# Fitting an antibody to a charged face of plasmid maintenance system killer

How do you grip a surface where arginines, a lysine and a glutamate lie among small hydrophobic patches? Burying a charge is costly unless it finds a partner, so a binder must cover the greasy spots while satisfying their polar neighbours. That is the problem posed by this site on plasmid maintenance system killer, from Alphaproteobacteria. Every structure and outcome here is computed, and none is measured.

Target sequence: MREFQSFDRQGWKRLEILDAAMSLADLAGLPSNRLEALKGDRAGQYSVRINQQWRICFEWAASARGPSHVEIVDYH

Starting antibody Fv: VH: QVQLVQSGAELKKPGSSVKVSCKASGYTSIIIDINWVKQAPGQGLEWIGRIVIDLDITHYNQDFKDKATLTVDKSTNTAYMELSSLRSEDTAVYYCARSGADGKYDWGQGTLVTVSS VL: DIQMTQSPSTLSASVGDRVTITCKASENIEDYLSWYQQKPGKAPKLLIYGADSLETGVPSRFSGSGSGTDFTLTISSLQPDDFATYYCGQGYDEPLTFGQGTKVEVK

Predicted starting complex, target first:
């Protein structure tokens, strides 16, 4: 259960960081976010890292004040 | 497969500048977070800065903000580092290193820049 | 800035020894810790990422452990190819920083 507790805390922390960000540049300023712009089926989306398995995918329209369509994705 | 290929060694005179390239290939994402690292002869590793290619976001180590300029060519997925006003202490091997969401760092082969009078 | 302190700075060992290198971060860096091996004239080679994940092609005698501030690289049975300098590096926050290195040399 420690593994599940660690995942919950890491996921919670990343969601709070994402929610507090004022721009994509804010997200990029913390390298542990591992900010990426996605390709292919997810073109137009971005992601930040939770851990080795999970990422948060989201959209950020030009001039938007925050992310939208936030989804936790299994990246393995 | 992910690869970072750097430009070749440079021999430069003091006061000149040099531009080192780092071509990234094999990535499935169009954002590449490219870091630059200096290793002077017999020394450890020192982070210069990073650039996120598709977002044109550039951050510098304060110690290098007046020495290095990082740029990107999105059409070729190539990052560049320009070192200005070269001095003997700029002699080093310079590495590019990519970090991605998988948590791995992929390193280029290094570029030796030698500054001699 | 997050300081990374390795110990020891130099380690003399024989083939077959169990080698332990430690890395301490001045702040909590979660699992954003990598271990590198470097031989003279070569680029650093990634061994361990995410504190404890073994990079593809790296022998299983290498392992990493720890999280937060205290991390360990272990070589379970040292081989001739393992004499090298080892670095830890953190990727949690800017500026990205590295330990000063640990040289593992023949006893």
């Amino acid at each position: 259960m420690r593994e599940f507790q660690s995942f919950d805390r890491q996921g919670w922390k990343r969601l709070e960081i994402l929610d507090a960000a004022m721009s994509l540049a804010d997200l990029a300023g913390l390298p542990s976010n591992r900010l990426e712009a996605l390709k292919g089926d997810r073109a137009g989306q971005y992601s930040v890292r939770i851990n080795q398995q999970w990422r948060i995918c989201f959209e950020w329209a030009a001039s938007a004040r925050g992310p939208s369509h936030v989804e936790i994705v299994d990246y393995h | 497969q992910v690869q970072l290929v750097q430009s070749g060694a440079e021999l430069k005179k003091p006061g000149s500048s040099v531009k080192v390239s780092c071509k990234a290939s094999g990535y499935t994402s169009i954002i590449i977070d490219i870091n630059w690292v200096k290793q002077a002869p017999g020394q450890g590793l020192e982070w210069i800065g990073r650039i996120v290619i598709d977002l044109d976001i550039t951050h510098y180590n304060q110690d290098f903000k007046d020495k290095a300029t990082l740029t990107v060519d999105k059409s070729t997925n190539t990052a560049y580092m320009e070192l200005s006003s070269l001095r003997s202490e700029d002699t080093a091997v310079y590495y590019c290193a990519r970090s991605g969401a998988d948590g791995k760092y992929d390193w280029g082969q290094g570029t030796l820049v030698t500054v001699s009078s | 800035d997050i300081q990374m302190t390795q110990s020891p700075s130099t380690l003399s060992a024989s083939v077959g020894d169990r080698v332990t290198i430690t890395c301490k971060a001045s702040e909590n860096i979660e699992d954003y810790l990598s271990w590198y091996q470097q031989k003279p004239g070569k680029a650093p080679k990634l061994l361990i990422y995410g504190a404890d994940s073994l990079e593809t092609g790296v022998p299983s005698r290498f392992s990493g452990s720890g999280s937060g501030t205290d991390f360990t690289l272990t070589i379970s049975s040292l081989q001739p190819d393992d004499f090298a300098t080892y670095y830890c590096g953190q990727g949690y926050d800017e500026p990205l920083t590295f330990g000063q290195g640990t040289k593992v040399e023949v006893k």

Numbering is sequential along each chain. Antibody residues are labelled heavy-chain or light-chain, and unlabelled residues are the target's. Each mutant is built on the best design so far, called the baseline.

## Heavy-chain I57K, light-chain Y92D and L96Y

Heavy-chain I57 rests on A25 and A28, and light-chain L96 on P31. Light-chain Y92 hydrogen-bonds to K13 and S32. Which way does binding move?

Result: Predicted binding deteriorates sharply, and no reliable pose emerges. Putting charges in place of two packing side chains may be costly.

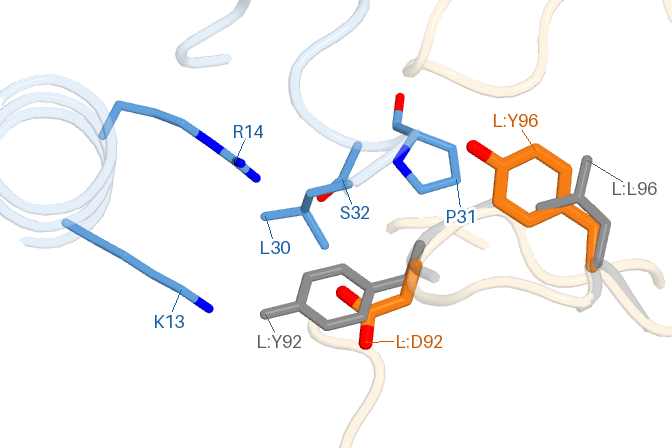
Light-chain Y92D and L96Y laid onto the baseline pose near K13, P31 and S32, with old side chains gray, new ones orange and target residues blue. These views use one predicted model apiece and draw its polar contacts as dashes; the discussion ignores those that don't recur across predictions.

## Heavy-chain I31V, R50Y and G100E

Heavy-chain I31 touches L35, E36, A37 and Y46. Heavy-chain R50 hydrogen-bonds to the A28 backbone and touches P31, while heavy-chain G100 grazes R34 and E36. How does this mutant compare?

Result: It probably underperforms the baseline by a wide margin. Its placement is uncertain, so contacts cannot identify a culprit.

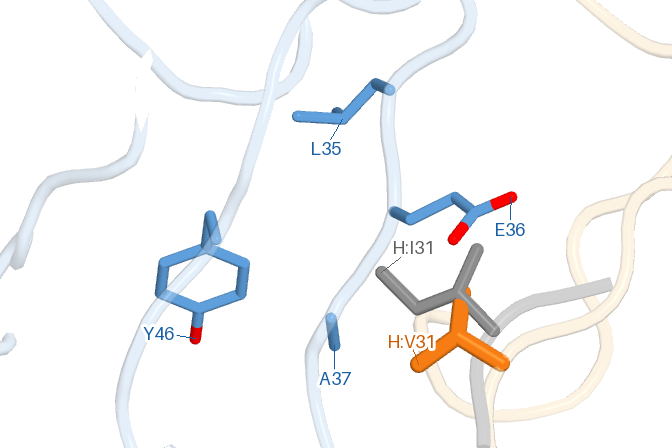
Heavy-chain I31V laid onto the baseline pose beside L35, E36, A37 and Y46.

## Heavy-chain D102L, light-chain D93Y

Heavy-chain D102 only brushes Q52, and light-chain D93 lies against L30. Is replacing both acids a downgrade?

Result: Yes, a predicted downgrade. No dependable pose is available to explain it.

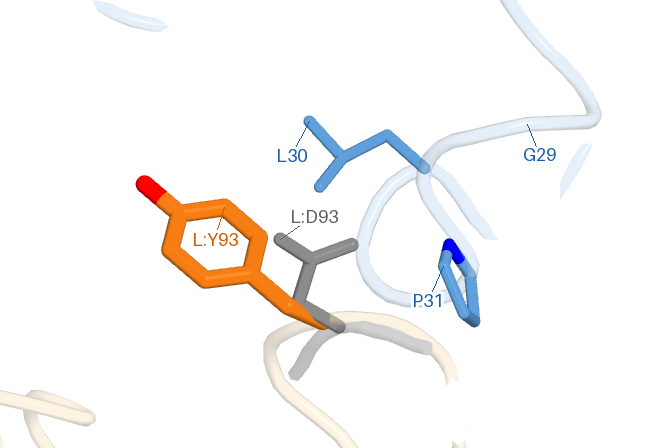
Light-chain D93Y laid onto the baseline pose near G29, L30 and P31.

## Heavy-chain G103W, light-chain E94R

Heavy-chain G103 scarcely reaches R34 and R49, and light-chain E94 touches P31. What happens to recognition?

Result: Predicted recognition improves, and both edits enter the baseline. The tryptophan covers R34, R49 and Q52, plausibly because flat rings suit arginine side chains. The new arginine keeps the P31 contact and hydrogen-bonds to the backbone of G29, which heavy-chain H59 stops touching. Either edit could supply the gain.

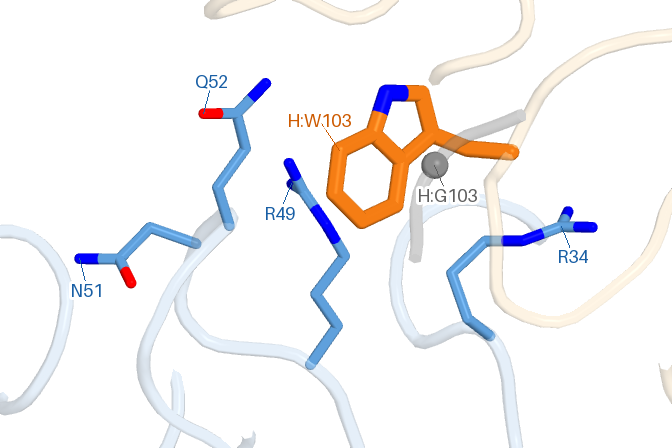
Heavy-chain G103W among R34, R49 and Q52.

## Heavy-chain R50K, light-chain L96P

Heavy-chain R50 bonds to the A28 backbone, and light-chain L96 sits on P31. Better binder, worse or equivalent?

Result: A much worse binder in the prediction, without a settled pose. Lysine has less reach than arginine, and proline may distort the light-chain loop.

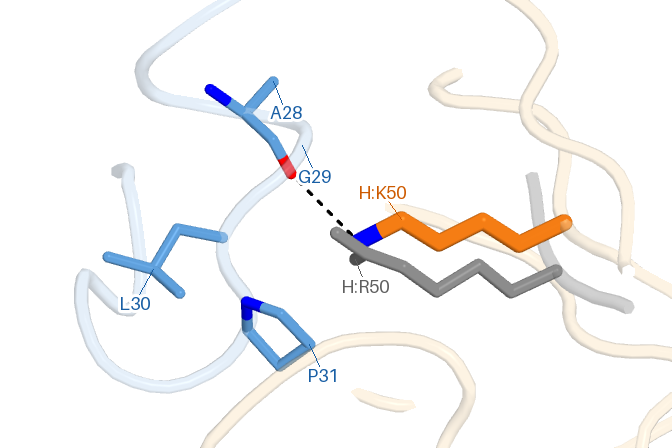
Heavy-chain R50K near A28, G29 and P31.

## Heavy-chain I57F, light-chain E30Y and Y32H

Heavy-chain I57 touches A25, and light-chain E30 forms salt bridges with K13 and R14. Light-chain Y32 packs against and hydrogen-bonds to S32 and R49. Does binding rise or fall?

Result: Computed binding falls steeply, and the pose is unresolved. Removing the acid that serves two positive charges is one likely cost.

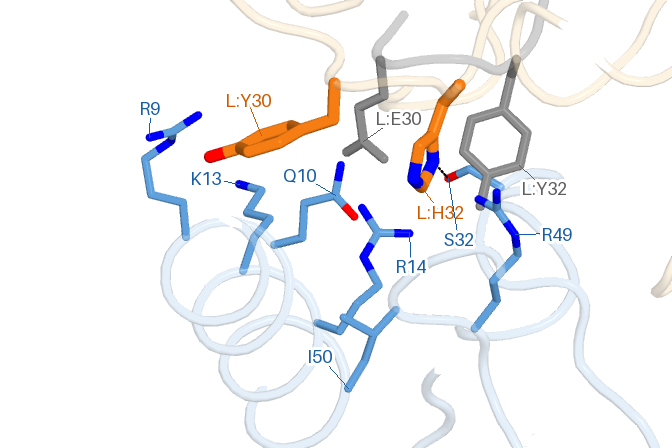
Light-chain E30Y and Y32H near K13, R14, S32 and R49.

## Heavy-chain Y105W, light-chain G91D and Y92P

Heavy-chain Y105 skims R34, and light-chain G91 skims P31 and S32. Light-chain Y92 holds K13 and, through its backbone, S32. How does this stand against the baseline?

Result: It probably falls far short, and no convincing complex appears. Proline lacks an amide hydrogen, which could disrupt the backbone pairing with S32.

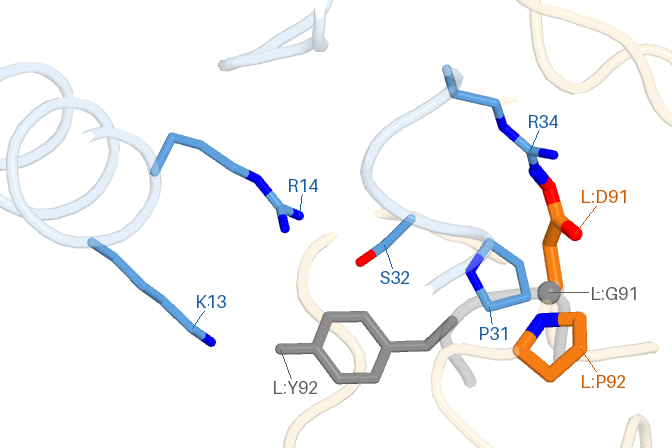
Light-chain G91D and Y92P near K13, P31 and S32.

## Heavy-chain L55F and A101P

Heavy-chain L55 touches L24, while heavy-chain A101 makes slight contact with E36 and R55. Should we call this a downgrade?

Result: No, a predicted upgrade, and both edits carry forward. The phenylalanine spans L24, L35 and Y46, apparently filling a hydrophobic patch, and the proline's backbone hydrogen-bonds to R55. The two share any credit.

Elsewhere, heavy-chain D33 gains a salt bridge with R34, although the like charge of heavy-chain R50 also comes close. Heavy-chain W103 leaves R49 and Q52, and light-chain Y32 leaves R34.

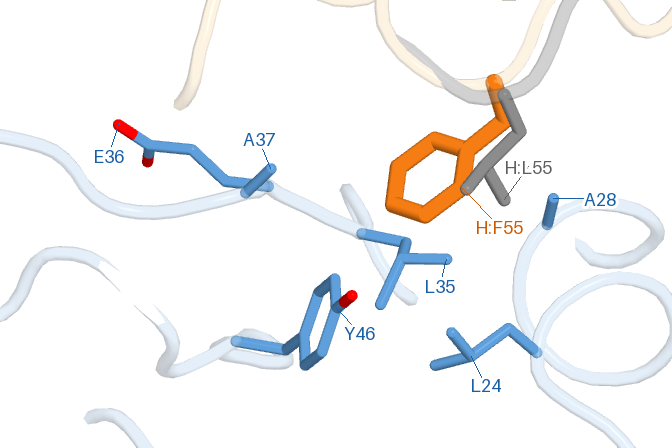
Heavy-chain L55F beside L24, L35 and Y46.

## Heavy-chain I32K and W103Y, light-chain Y32S

Heavy-chain I32 lies against R34 and E36, and heavy-chain W103 against R34. Light-chain Y32 holds S32 and R49. How is recognition affected?

Result: Modelled recognition suffers badly, with no trustworthy pose. Lysine may repel R34, and serine is probably too short to replace the tyrosine.

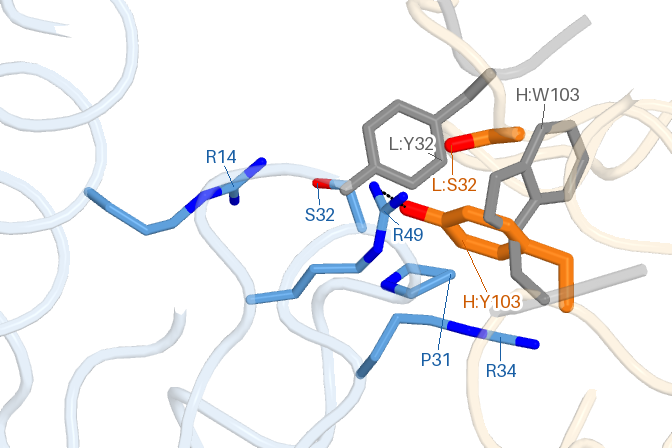
Light-chain Y32S and heavy-chain W103Y near S32, R34 and R49.

## Heavy-chain D33L and F55I, light-chain E30G

Heavy-chain D33 pairs with R34, and light-chain E30 with K13 and R14. Heavy-chain F55 covers L24, L35 and Y46. Is the mutant better, worse or level?

Result: Far worse, by prediction, and it cannot be placed with confidence. Losing both acids presumably leaves three target charges short of partners.

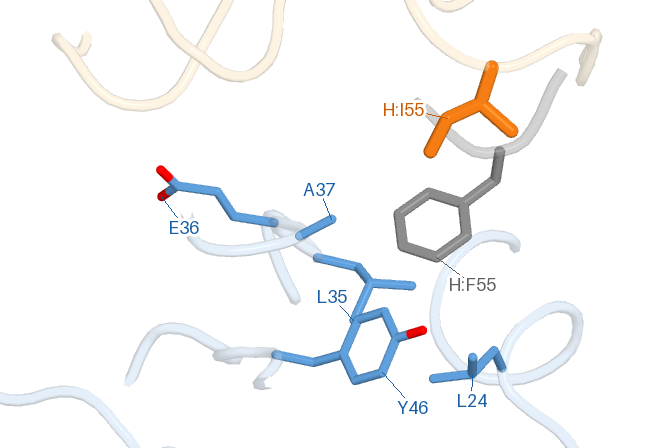
Heavy-chain F55I laid onto the baseline pose near L24, L35 and Y46.

## Heavy-chain I32Y and R50K

Heavy-chain I32 touches R34 and E36. Heavy-chain R50 bonds to the A28 backbone and touches P31, close to R34's charge. Where does binding go?

Result: Predicted binding drops a long way. The pose shifts, the tyrosine finds no stable contact, and the lysine bonds to the G29 backbone instead. Heavy-chain D33 loses its salt bridge and heavy-chain F55 leaves Y46, which may explain the drop.

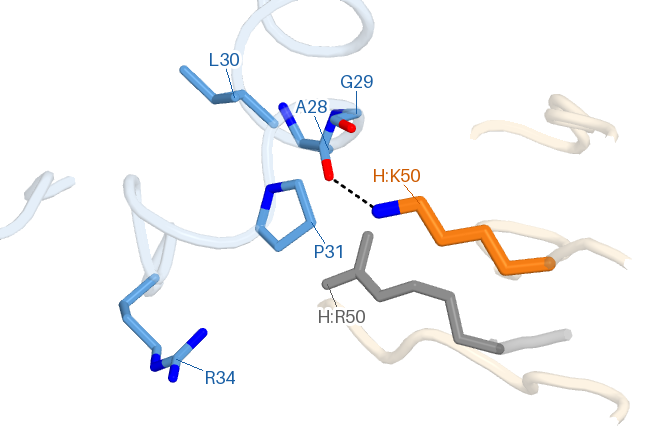
Heavy-chain R50K near A28, G29, P31 and R34.

## Heavy-chain W103S, light-chain Y92E

Heavy-chain W103 leans on R34, and light-chain Y92 hydrogen-bonds to K13 and S32. How does this pair measure up?

Result: It probably trails the baseline badly. The glutamate keeps the S32 bonds and forms a salt bridge with K13, while the serine touches R49. However, heavy-chain I32 and D33 both release R34, a loss the new charge pair seemingly cannot offset.

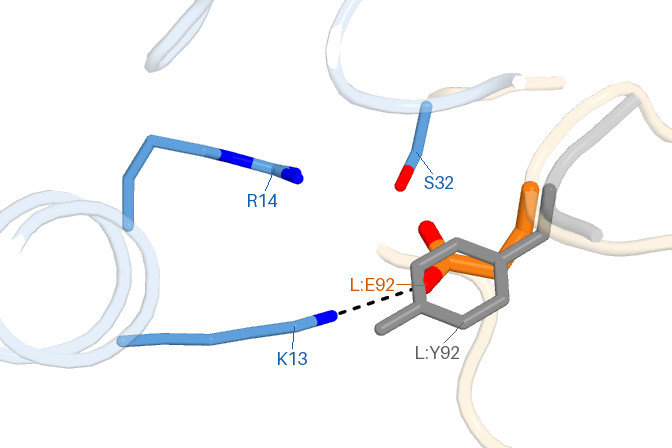
Light-chain Y92E beside K13, R14 and S32.

## Heavy-chain R50L and P101Y

Heavy-chain R50 contacts A28 and P31 near R34, and the heavy-chain P101 backbone bonds to R55. Is this a step down?

Result: Yes, a large predicted downgrade. The leucine has no lasting contact, and the tyrosine touches E36 without the R55 bond. Heavy-chain I32 and D33 again lose R34. Those losses seem to outweigh removing a like charge.

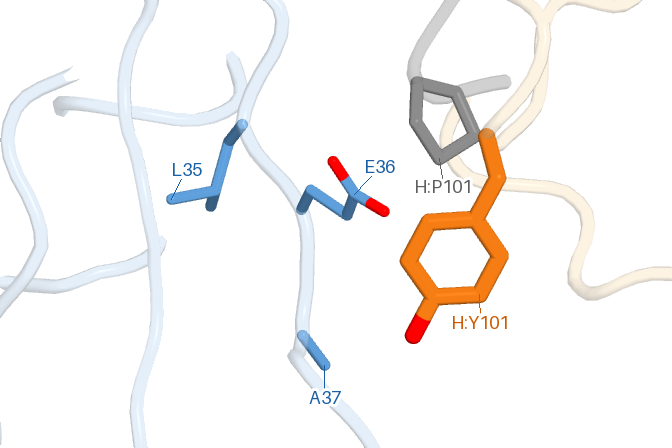
Heavy-chain P101Y near L35, E36 and A37, with the baseline laid onto the new pose.

## Light-chain Y32R, S53R and Y92N

Light-chain Y32 holds S32 and R49, light-chain S53 hydrogen-bonds to Q52, and light-chain Y92 holds K13 and S32. What becomes of recognition?

Result: Recognition is expected to suffer greatly, and the pose is indeterminate. Two added arginines may be unwelcome on an already positive surface.

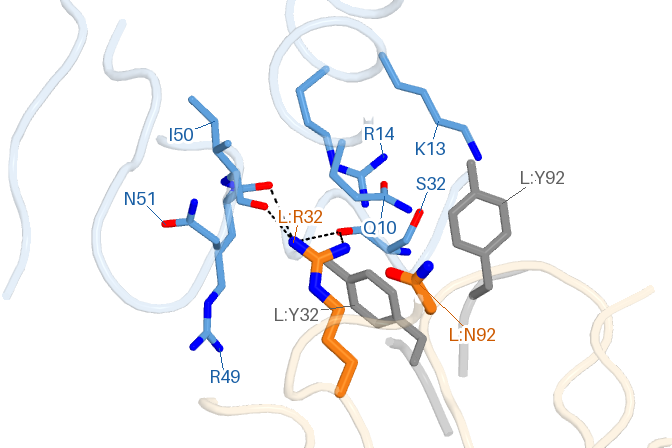
Light-chain Y32R and Y92N near K13, R14, S32 and R49.

## Heavy-chain D33Q, light-chain Y92F

Heavy-chain D33 pairs with R34, and light-chain Y92 bonds to K13 and S32. Do these similar shapes give a better, worse or equivalent binder?

Result: A far worse predicted binder, lacking a credible pose. One edit removes a charge and the other a hydroxyl, suggesting that shape alone is insufficient.

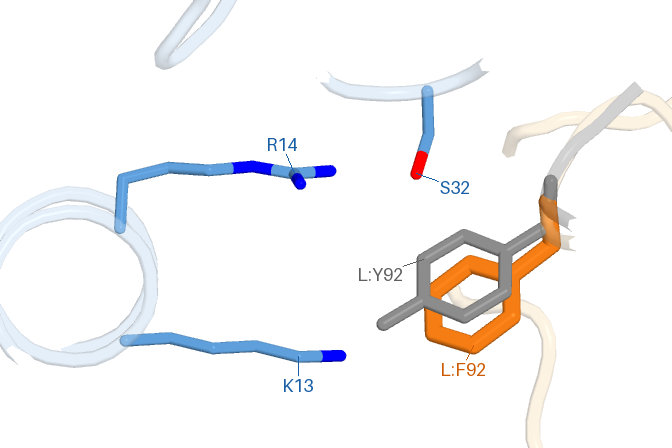
Light-chain Y92F laid onto the baseline pose near K13, R14 and S32.

## Heavy-chain W103P, light-chain D93A and R94E

Heavy-chain W103 touches R34, and light-chain D93 touches L30. Light-chain R94 bonds to the G29 backbone and rests on P31. In which direction does binding change?

Result: Predicted binding improves, and all three edits are kept. The proline meets R49, the alanine grazes L30 and P31, and the restored glutamate touches P31. Light-chain Y92 now also packs against K13. Serine at heavy-chain 103 reached R49 too, in a mutant that fared badly, so that contact alone does not explain the gain.

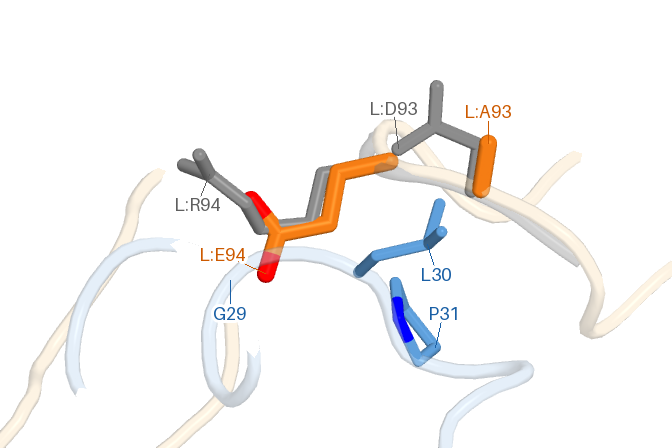
Light-chain D93A and R94E beside G29, L30 and P31.

## The best design

This last mutant is the overall best, predicted to bind far better than the start and with a confidently modelled interface. Its net edits are heavy-chain L55F, A101P and G103P, plus light-chain D93A.

Final sequence: VH: QVQLVQSGAELKKPGSSVKVSCKASGYTSIIIDINWVKQAPGQGLEWIGRIVIDFDITHYNQDFKDKATLTVDKSTNTAYMELSSLRSEDTAVYYCARSGPDPKYDWGQGTLVTVSS VL: DIQMTQSPSTLSASVGDRVTITCKASENIEDYLSWYQQKPGKAPKLLIYGADSLETGVPSRFSGSGSGTDFTLTISSLQPDDFATYYCGQGYAEPLTFGQGTKVEVK

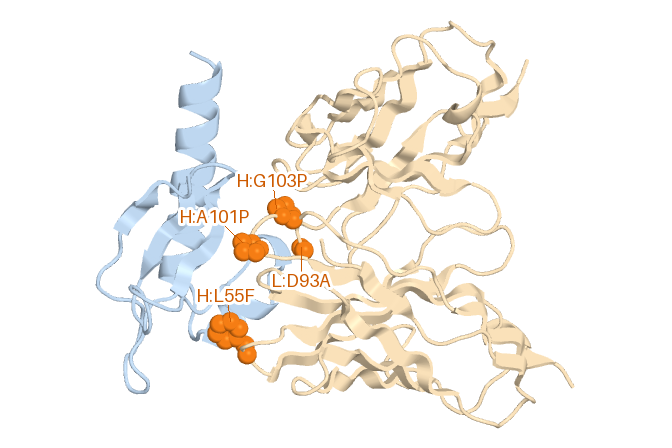
The final complex, with the target pale blue, the antibody pale orange and changed side chains as orange spheres.

## What this target wants

The predictions favor acids facing the positive charges: heavy-chain D33 at R34, light-chain E30 at K13 and R14, and light-chain D31 at R49. They favor tyrosines at light-chain 32 and 92, which combine packing with hydrogen bonds around S32, R49 and K13.

Hydrophobic contact comes from heavy-chain F55 on L24, L35 and Y46, heavy-chain I57 on A25, and light-chain L96 on P31. Heavy-chain R50 and P101 add hydrogen bonds to the A28 backbone and to R55, respectively. Heavy-chain 103 and light-chain 94 appear more accommodating.

The predictions discourage replacing heavy-chain R50 or either of those tyrosines, removing the paired acids, or loosening the hold of heavy-chain I32 and D33 on R34. Since every edit came with others, these preferences remain inferences.